The target was tetrahydromethanopterin S-methyltransferase subunit A from Nitrososphaeria, or possibly one domain of it.

Target sequence: MNIKYQLEQAAGVVCKVIYPVHVSSFSGKGTEVAICTLSSIDLLKKISSDAIMDKLLIVGRLFSENKGIDHLIQFCTMSSTMKYLILCGKDTNGHYPADALMNLMQFGLDEHNKIIGTKAPYPFIKCHPNLVNKFREQIKLIDLRECYNLDKIIESVNDLT

Starting minibinder sequence: NNETTELFKIEDFIYILVPMEGGRVFIIRVDLEAEEASEDSVQVTLYPDAESAQKVYDLIKNSGKVLEISDKDLEKALQLLLEYIKQVLQ

Predicted complex (target, then binder):
Amino acid sequence: MNIKYQLEQAAGVVCKVIYPVHVSSFSGKGTEVAICTLSSIDLLKKISSDAIMDKLLIVGRLFSENKGIDHLIQFCTMSSTMKYLILCGKDTNGHYPADALMNLMQFGLDEHNKIIGTKAPYPFIKCHPNLVNKFREQIKLIDLRECYNLDKIIESVNDLT
Amino acid sequence: NNETTELFKIEDFIYILVPMEGGRVFIIRVDLEAEEASEDSVQVTLYPDAESAQKVYDLIKNSGKVLEISDKDLEKALQLLLEYIKQVLQ
């Protein structure tokens, strides 16, 4: 059996079974604002179904204080028009990626590429320091942790656009 | 070929462009360094249309050095996707 063909078939099955509940992120029509709902699946689904998606670049979740943040840095810096990232919903227990991300923005990395000041247990970043610095310069975090109110989140997006 | 699955490798990630029925298009990112499937190692993004998905797919592809995909890479990616399917369905 052709392994590439099997992979392509499996990819189709993944998309079918994960839609919509387990979709990692939803891309929209905006250019400047993204939303991270952290561990909150219900909030992701509510936002992804709202007309506000016309103003959002993307809405997604964040699970880890290391690989998750590395990917976020890469995505955000690749998206040159992106300026604002709203964090809402509940931070992931045990890993605390939102805590790590907030501390990355405020204090940066030490000489071992560890995020300074976070309670996250393994906050080591593999992205090159220049890319991390670009992220920190390009992106403003809007801290709405523990906010589950869709109307307040929409108001925040509208205030930024 | 507007509905053909495409894929490429940059670093230790395989990106898969997956057109689906009803005009939905997804991009899957598979972390080949992951020991197990998870929402972190198998990330799936839904795009509003094929043009938007293709634009981002091409942007990612141009962001780094596209590498040859070995049979071992394909086997690992397949393993992770099959494992993820089982997790979601249980």

All structures here were predicted, and every binding outcome was inferred from them rather than measured.

In silico, the mutant with serine in place of Arg29 lost affinity relative to the parent (the best design so far, here the starting sequence). Arg29, on the binder's third strand, had rested against target His71 and hydrogen-bonded to it. Serine, probably too short to reach, made no lasting contact with the target. Binder Phe13 met His71 instead, but that apparently did not compensate.

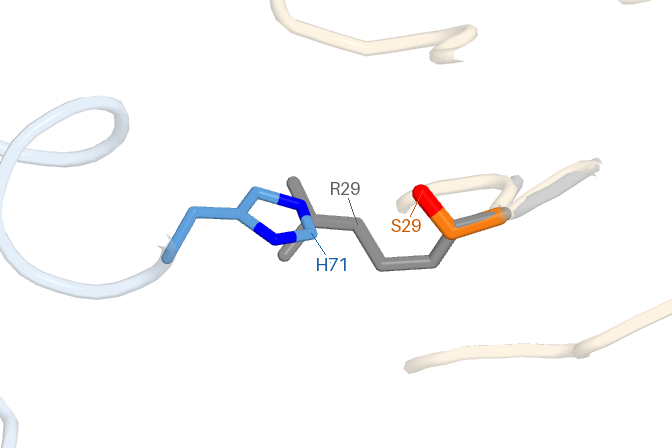
Serine in place of Arg29 beside target His71, with the old side chain gray, the new one orange and the target blue. Throughout, dashed lines are the polar contacts of just the one model drawn; the text follows the consensus of the predictions, so the two can differ.

Introducing lysine in place of Arg29 and valine in place of Leu46 lowered the predicted affinity. Lysine kept the contacts with target His71 and added a hydrogen bond to Gln74. Valine, on the fourth strand, kept leucine's backbone pairing and packing partners and also touched target Val23. Elsewhere, the salt bridge from binder Asp31 to target Lys67 disappeared. The decline could not be assigned to either substitution alone.

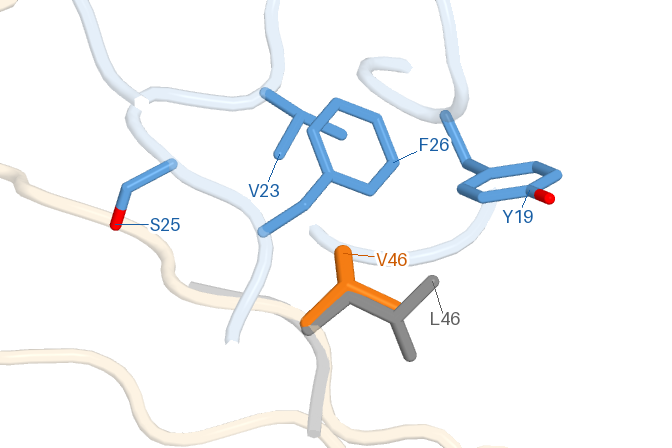
Valine in place of Leu46, with target Tyr19, Val23, Ser25 and Phe26.

For leucine in place of Phe26, the computed outcome was strongly negative for binding. From the third strand, the phenylalanine ring had lain against target Cys15 and Tyr19. Leucine kept Cys15 but traded Tyr19 for Ile18, and binder Met20, Ile28 and Leu81 each lost some contact with the target helix. The broad, flat ring probably helped organize the packing around it.

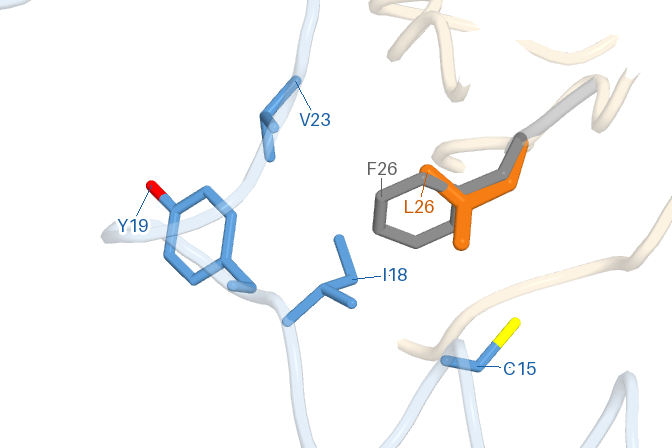
Leucine in place of Phe26, with target Cys15, Ile18, Tyr19 and Val23.

Carrying arginine in place of Asp49 and phenylalanine in place of Leu59, the binder formed a much weaker modelled interaction than the parent did. Asp49, in a loop, had only grazed target Lys29, and arginine found no stable partner. Position 59, in the first helix, touched target Met78 with either side chain, while binder Pro48 lost contact with target Ser27. These small differences did not explain so large a drop or show which substitution caused it.

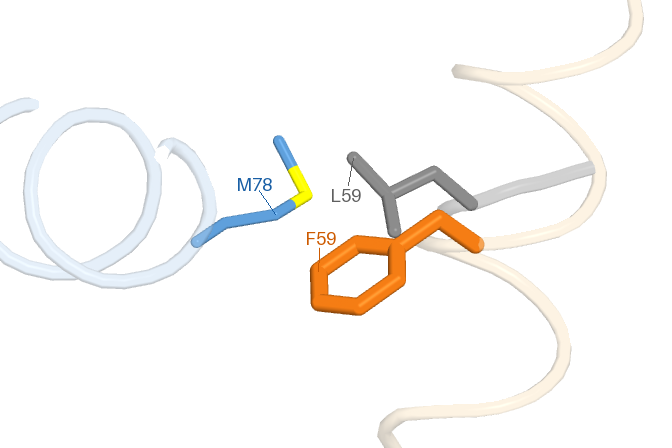
Phenylalanine in place of Leu59, beside target Met78.

Given proline in place of Leu46, the binder was predicted to bind far worse. The leucine backbone had hydrogen-bonded to the backbones of target Ser25 and Ser27, joining the two proteins strand to strand. Proline still touched target Tyr19 and Phe26, but the bond to Ser25 was gone, and nearby binder Thr45 and Pro48 lost some packing. Proline has no amide hydrogen to donate, which was the likely reason the pairing frayed.

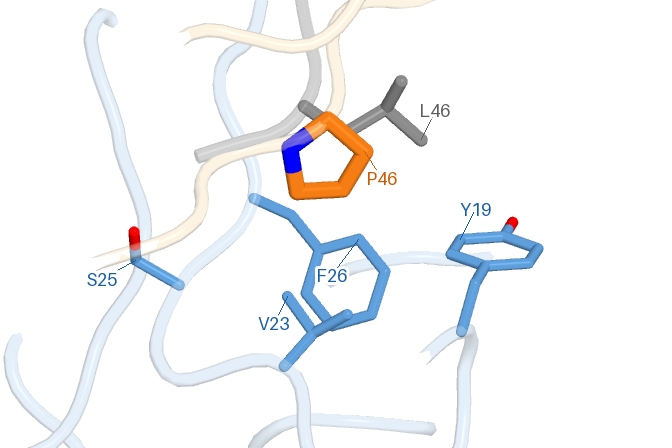
Proline in place of Leu46, with target Tyr19, Val23, Ser25 and Phe26.

Isoleucine in place of Phe26 greatly weakened predicted binding. The new side chain reached target Cys15 but not Tyr19, and binder Met20 and Ile28 both came away from Cys15. New contacts from binder Met20 and Arg24 to Tyr19 did not rescue the mutant. Together with the leucine result, this suggested that hydrophobicity alone was insufficient here and that the size and shape of the aromatic ring mattered.

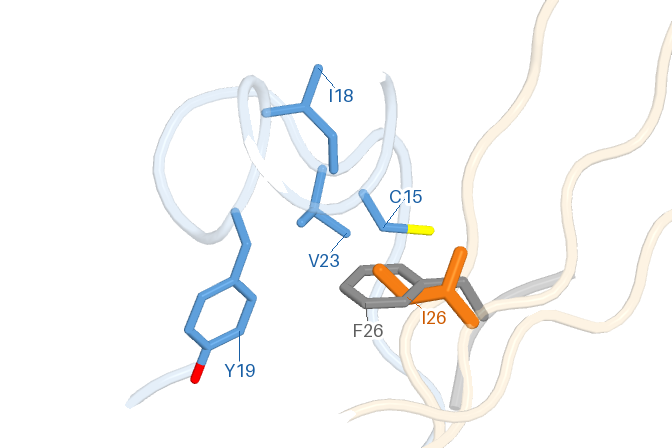
Isoleucine in place of Phe26, with target Cys15, Ile18, Tyr19 and Val23.

With serine in place of Thr45, affinity in silico fell far below the parent's. Threonine, on the fourth strand, had both hydrogen-bonded to target Ser25 and nestled against it, whereas serine kept only the hydrogen bond. The missing methyl group may have mattered both for that packing and for the strand itself, since β-branched residues favor an extended backbone.

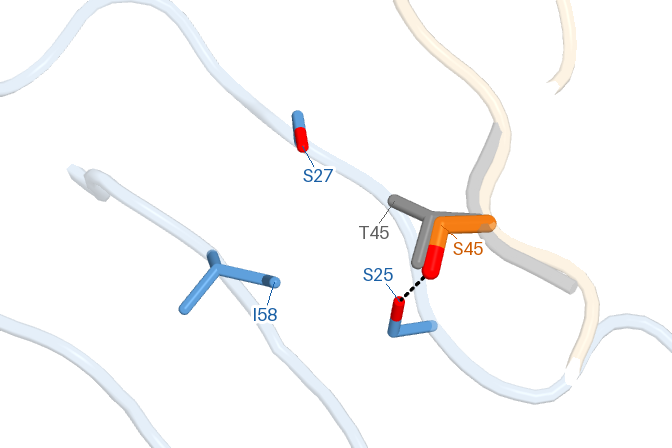
Serine in place of Thr45, with target Ser25, Ser27 and Ile58.

Introducing tryptophan in place of Asp40 raised the predicted affinity. The aspartate, in the loop before the fourth strand, had only brushed target Phe63, Ser64 and Gly68. The much larger indole lay against Lys67, Gly68 and His71 on a target helix, and binder Phe13 also gained contact with His71. The benefit plausibly came from covering surface that the short aspartate could hardly reach. This mutant became the parent.

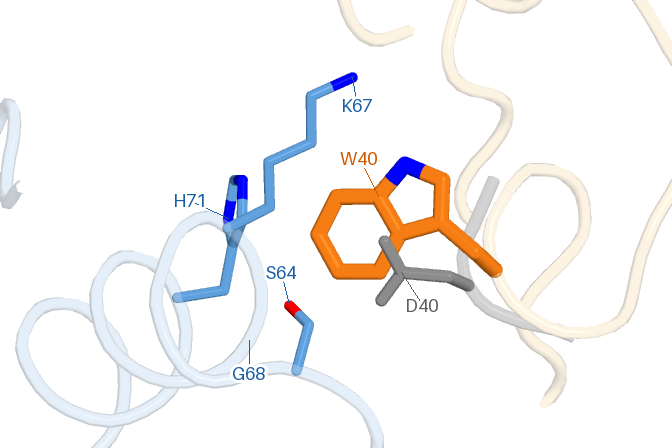
Tryptophan in place of Asp40, with target Ser64, Lys67, Gly68 and His71.

For threonine in place of Val44, the computed outcome was essentially flat. Threonine has nearly the shape of valine, and it preserved the fourth strand's contact with target Ile18 and its backbone pairing with Ser24 and Ser25. Its hydroxyl added hydrogen bonding to Ser24, while other contacts, including the salt bridge from binder Asp31 to target Lys67, dropped out. Gains and losses may have cancelled, and the parent kept valine.

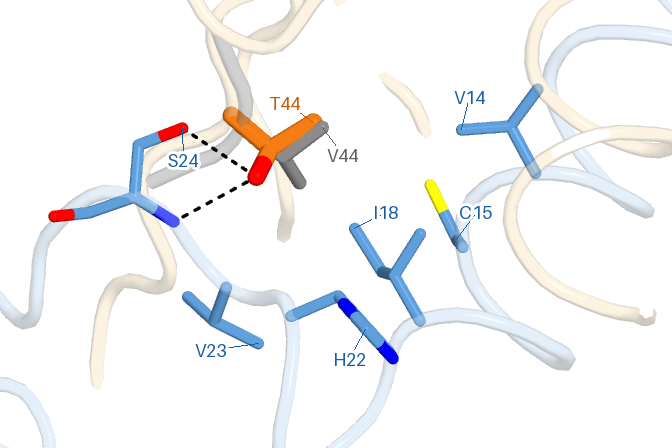
Threonine in place of Val44, with target Val14, Cys15, Ile18, His22, Val23 and Ser24.

Carrying glutamine in place of Glu11 and aspartate in place of Glu75, the binder formed a modelled interaction that roughly matched the parent's. Glu11, in a loop, had no consistent target partner, and glutamine only skimmed target Gln74. Position 75, in the second helix, touched target Ile3 with either acid. Binder Phe13 lost its contact with target His71 at no evident cost. Neither substitution was retained.

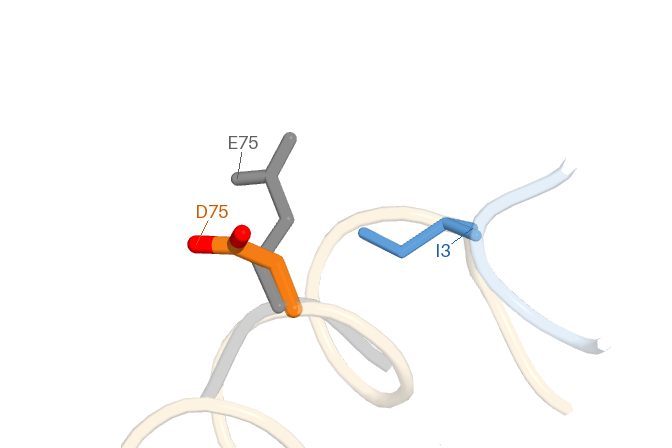
Aspartate in place of Glu75, beside target Ile3.

Given methionine in place of Glu3, the binder was expected to bind about as well as the parent. Neither side chain made sustained contact with the target from this loop near the binder's N-terminus, which probably explained why exchanging a charge for a hydrophobic group mattered so little. The parent was unchanged.

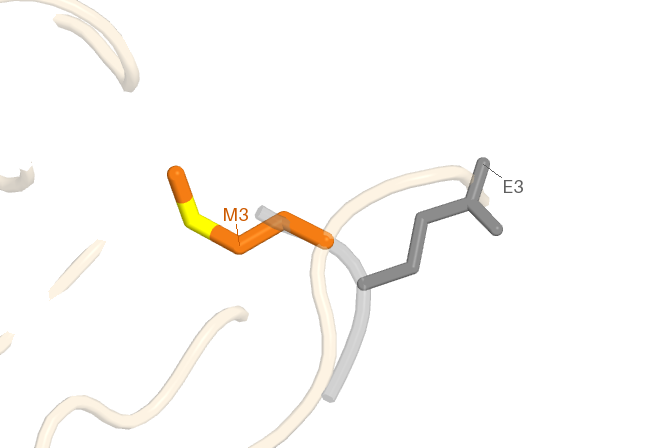
Methionine in place of Glu3, with no target residue near enough to be drawn.

Glutamate in place of Ile28 weakened predicted binding. Both side chains extended from the third strand to target Ala11, Val14 and Cys15, so the partners stayed the same while the chemistry changed. That face of the target helix is nonpolar, and a carboxylate pressed against it would probably give up water without gaining a countercharge. Isoleucine stayed.

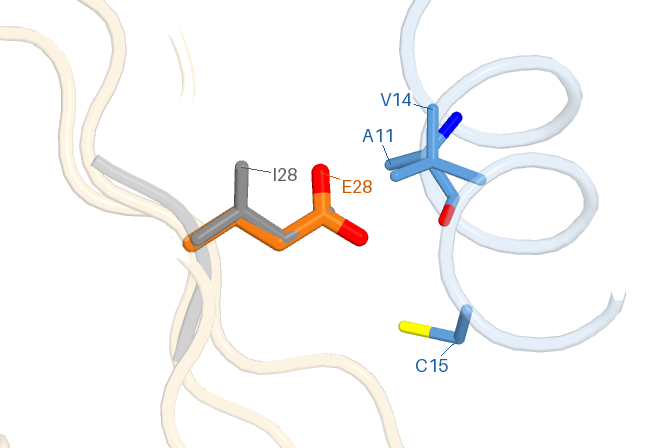
Glutamate in place of Ile28, with target Ala11, Val14 and Cys15.

In silico, the mutant with methionine in place of Val56 improved on the parent's affinity. Valine, in the binder's first helix, had not engaged the target, but the longer, flexible methionine reached target Phe75. This likely extended the hydrophobic patch where binder Leu59, Ile60 and Ser63 already met target Met78. The substitution joined Trp40 in the new parent.

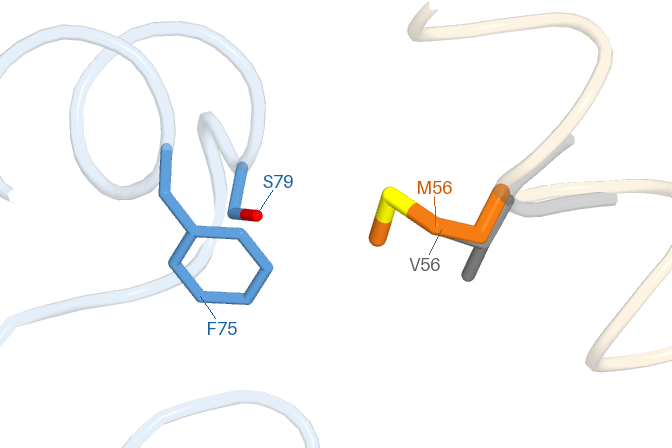
Methionine in place of Val56, with target Phe75 and Ser79.

Introducing tryptophan in place of Val44 sharply lowered the predicted affinity. The indole touched target Val14 as well as Ile18, but the backbone-to-backbone hydrogen bond with target Ser24 was lost, and binder Ile28 no longer met Val14. Since the valine-sized threonine had been tolerated, bulk was the likely problem: the large ring appeared to disturb both the strand pairing and the neighboring packing.

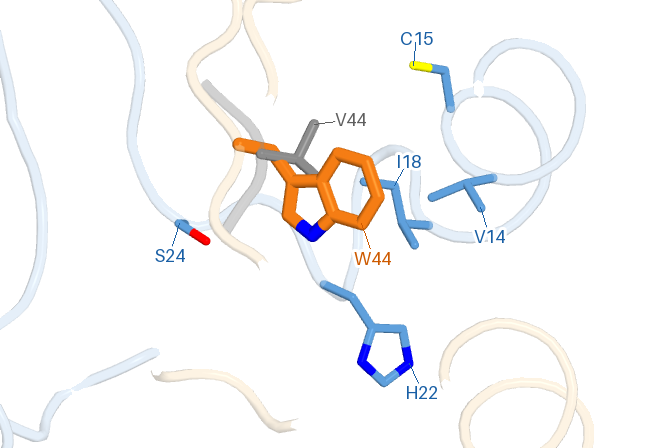
Tryptophan in place of Val44, with target Val14, Cys15, Ile18, His22 and Ser24.

For methionine in place of Glu3 together with glutamate in place of Trp40, the computed outcome was positive for binding. In this parent, tryptophan had leaned on target Lys67 and Gly68. Glutamate instead lay against target Phe63 and hydrogen-bonded to the Ser64 side chain and the backbones of Ser64 and Gly68. Binder Gln43 also regained a hydrogen bond to target His71, and binder Met20 touched target Gly12.

Met3 still had no regular target contact and had been neutral alone in an earlier parent, so Glu40 was the probable source of the gain. One methylene longer than the original aspartate, it apparently brought a carboxylate within reach of the target's hydrogen-bond donors. Both substitutions were carried forward.

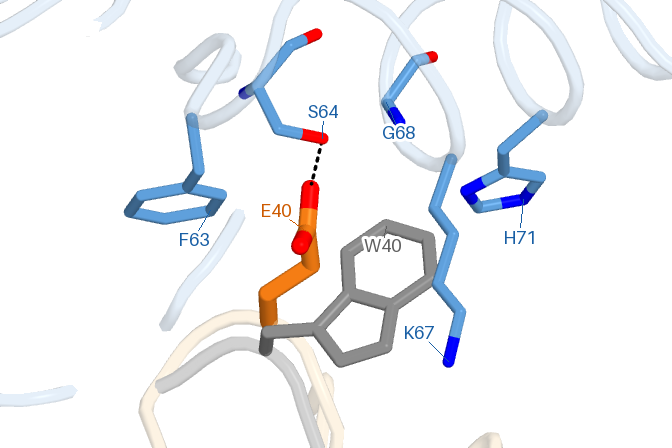
Glutamate in place of Trp40, with target Phe63, Ser64, Lys67, Gly68 and His71.

Carrying histidine in place of Glu11, the binder formed a modelled interaction about as strong as the parent's. Glutamate had by now made marginal contact with target Gln74, and histidine did not maintain it. As with the earlier glutamine, this loop position seemed too peripheral to matter, and glutamate was kept.

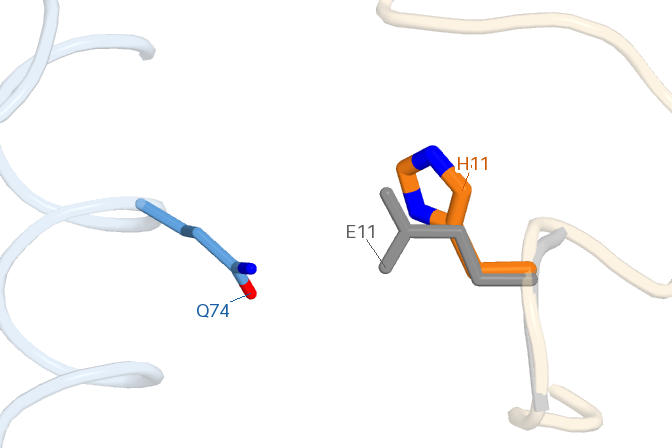
Histidine in place of Glu11, near target Gln74.

Given lysine in place of Leu46, the binder was predicted to bind much as before. Lysine preserved the backbone bonds to target Ser25 and Ser27 and the packing against Tyr19 and Phe26, although binder Glu40 lost its bond to the backbone of target Ser64. The hydrocarbon part of lysine presumably stood in for leucine, and unlike proline it left the backbone amide available. The substitution was not adopted.

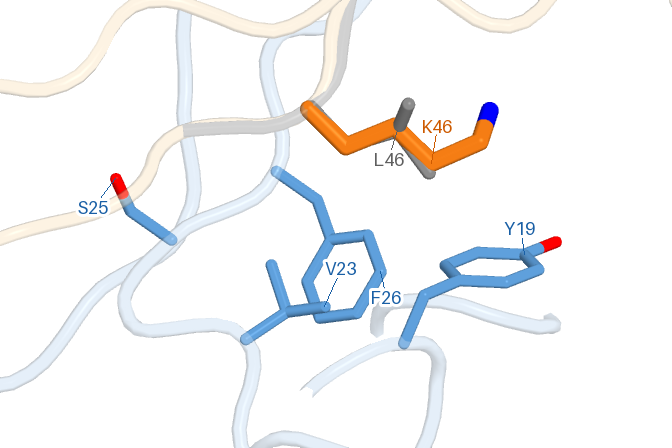
Lysine in place of Leu46, with target Tyr19, Val23, Ser25 and Phe26.

The best design overall carried methionine in place of Glu3, glutamate in place of Asp40 and methionine in place of Val56. It was predicted to bind far better than the starting sequence, and its interface was modelled with confidence.

Best design sequence: NNMTTELFKIEDFIYILVPMEGGRVFIIRVDLEAEEASEESVQVTLYPDAESAQKMYDLIKNSGKVLEISDKDLEKALQLLLEYIKQVLQ

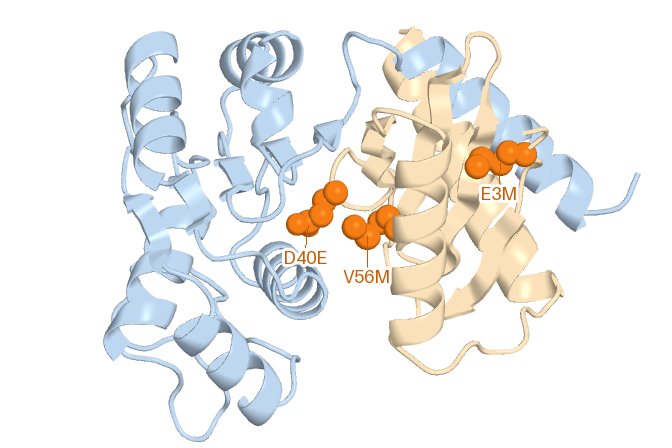
The whole final complex, with the target pale blue, the binder pale orange and the side chains that differ from the start as orange spheres.

The predictions favored a binder that paired its fourth strand with target Ser24 to Ser27 and covered the target's N-terminal helix with nonpolar side chains. On that strand, they favored a compact valine or threonine at binder position 44, threonine over serine at 45, and at 46 a residue with a free backbone amide and enough hydrocarbon to meet target Tyr19 and Phe26, such as leucine or lysine. Against the helix, they favored phenylalanine at binder position 26 and a nonpolar residue such as isoleucine at 28. Binder Leu78, Leu81, Ile85 and Val88 also lined this helix but were never varied.

Around this core, the models preferred binder Arg29 against target His71, glutamate at position 40 to hydrogen-bond with target Ser64 and Gly68, and methionine at 56 to reach target Phe75. Binder positions 3 and 11 made little difference. The predictions argued against leucine or isoleucine at 26, a carboxylate at 28, a short side chain at 29, a bulky one at 44 and proline at 46. They also disfavored Lys29 combined with Val46 and Arg49 combined with Phe59, although neither pair was tested separately.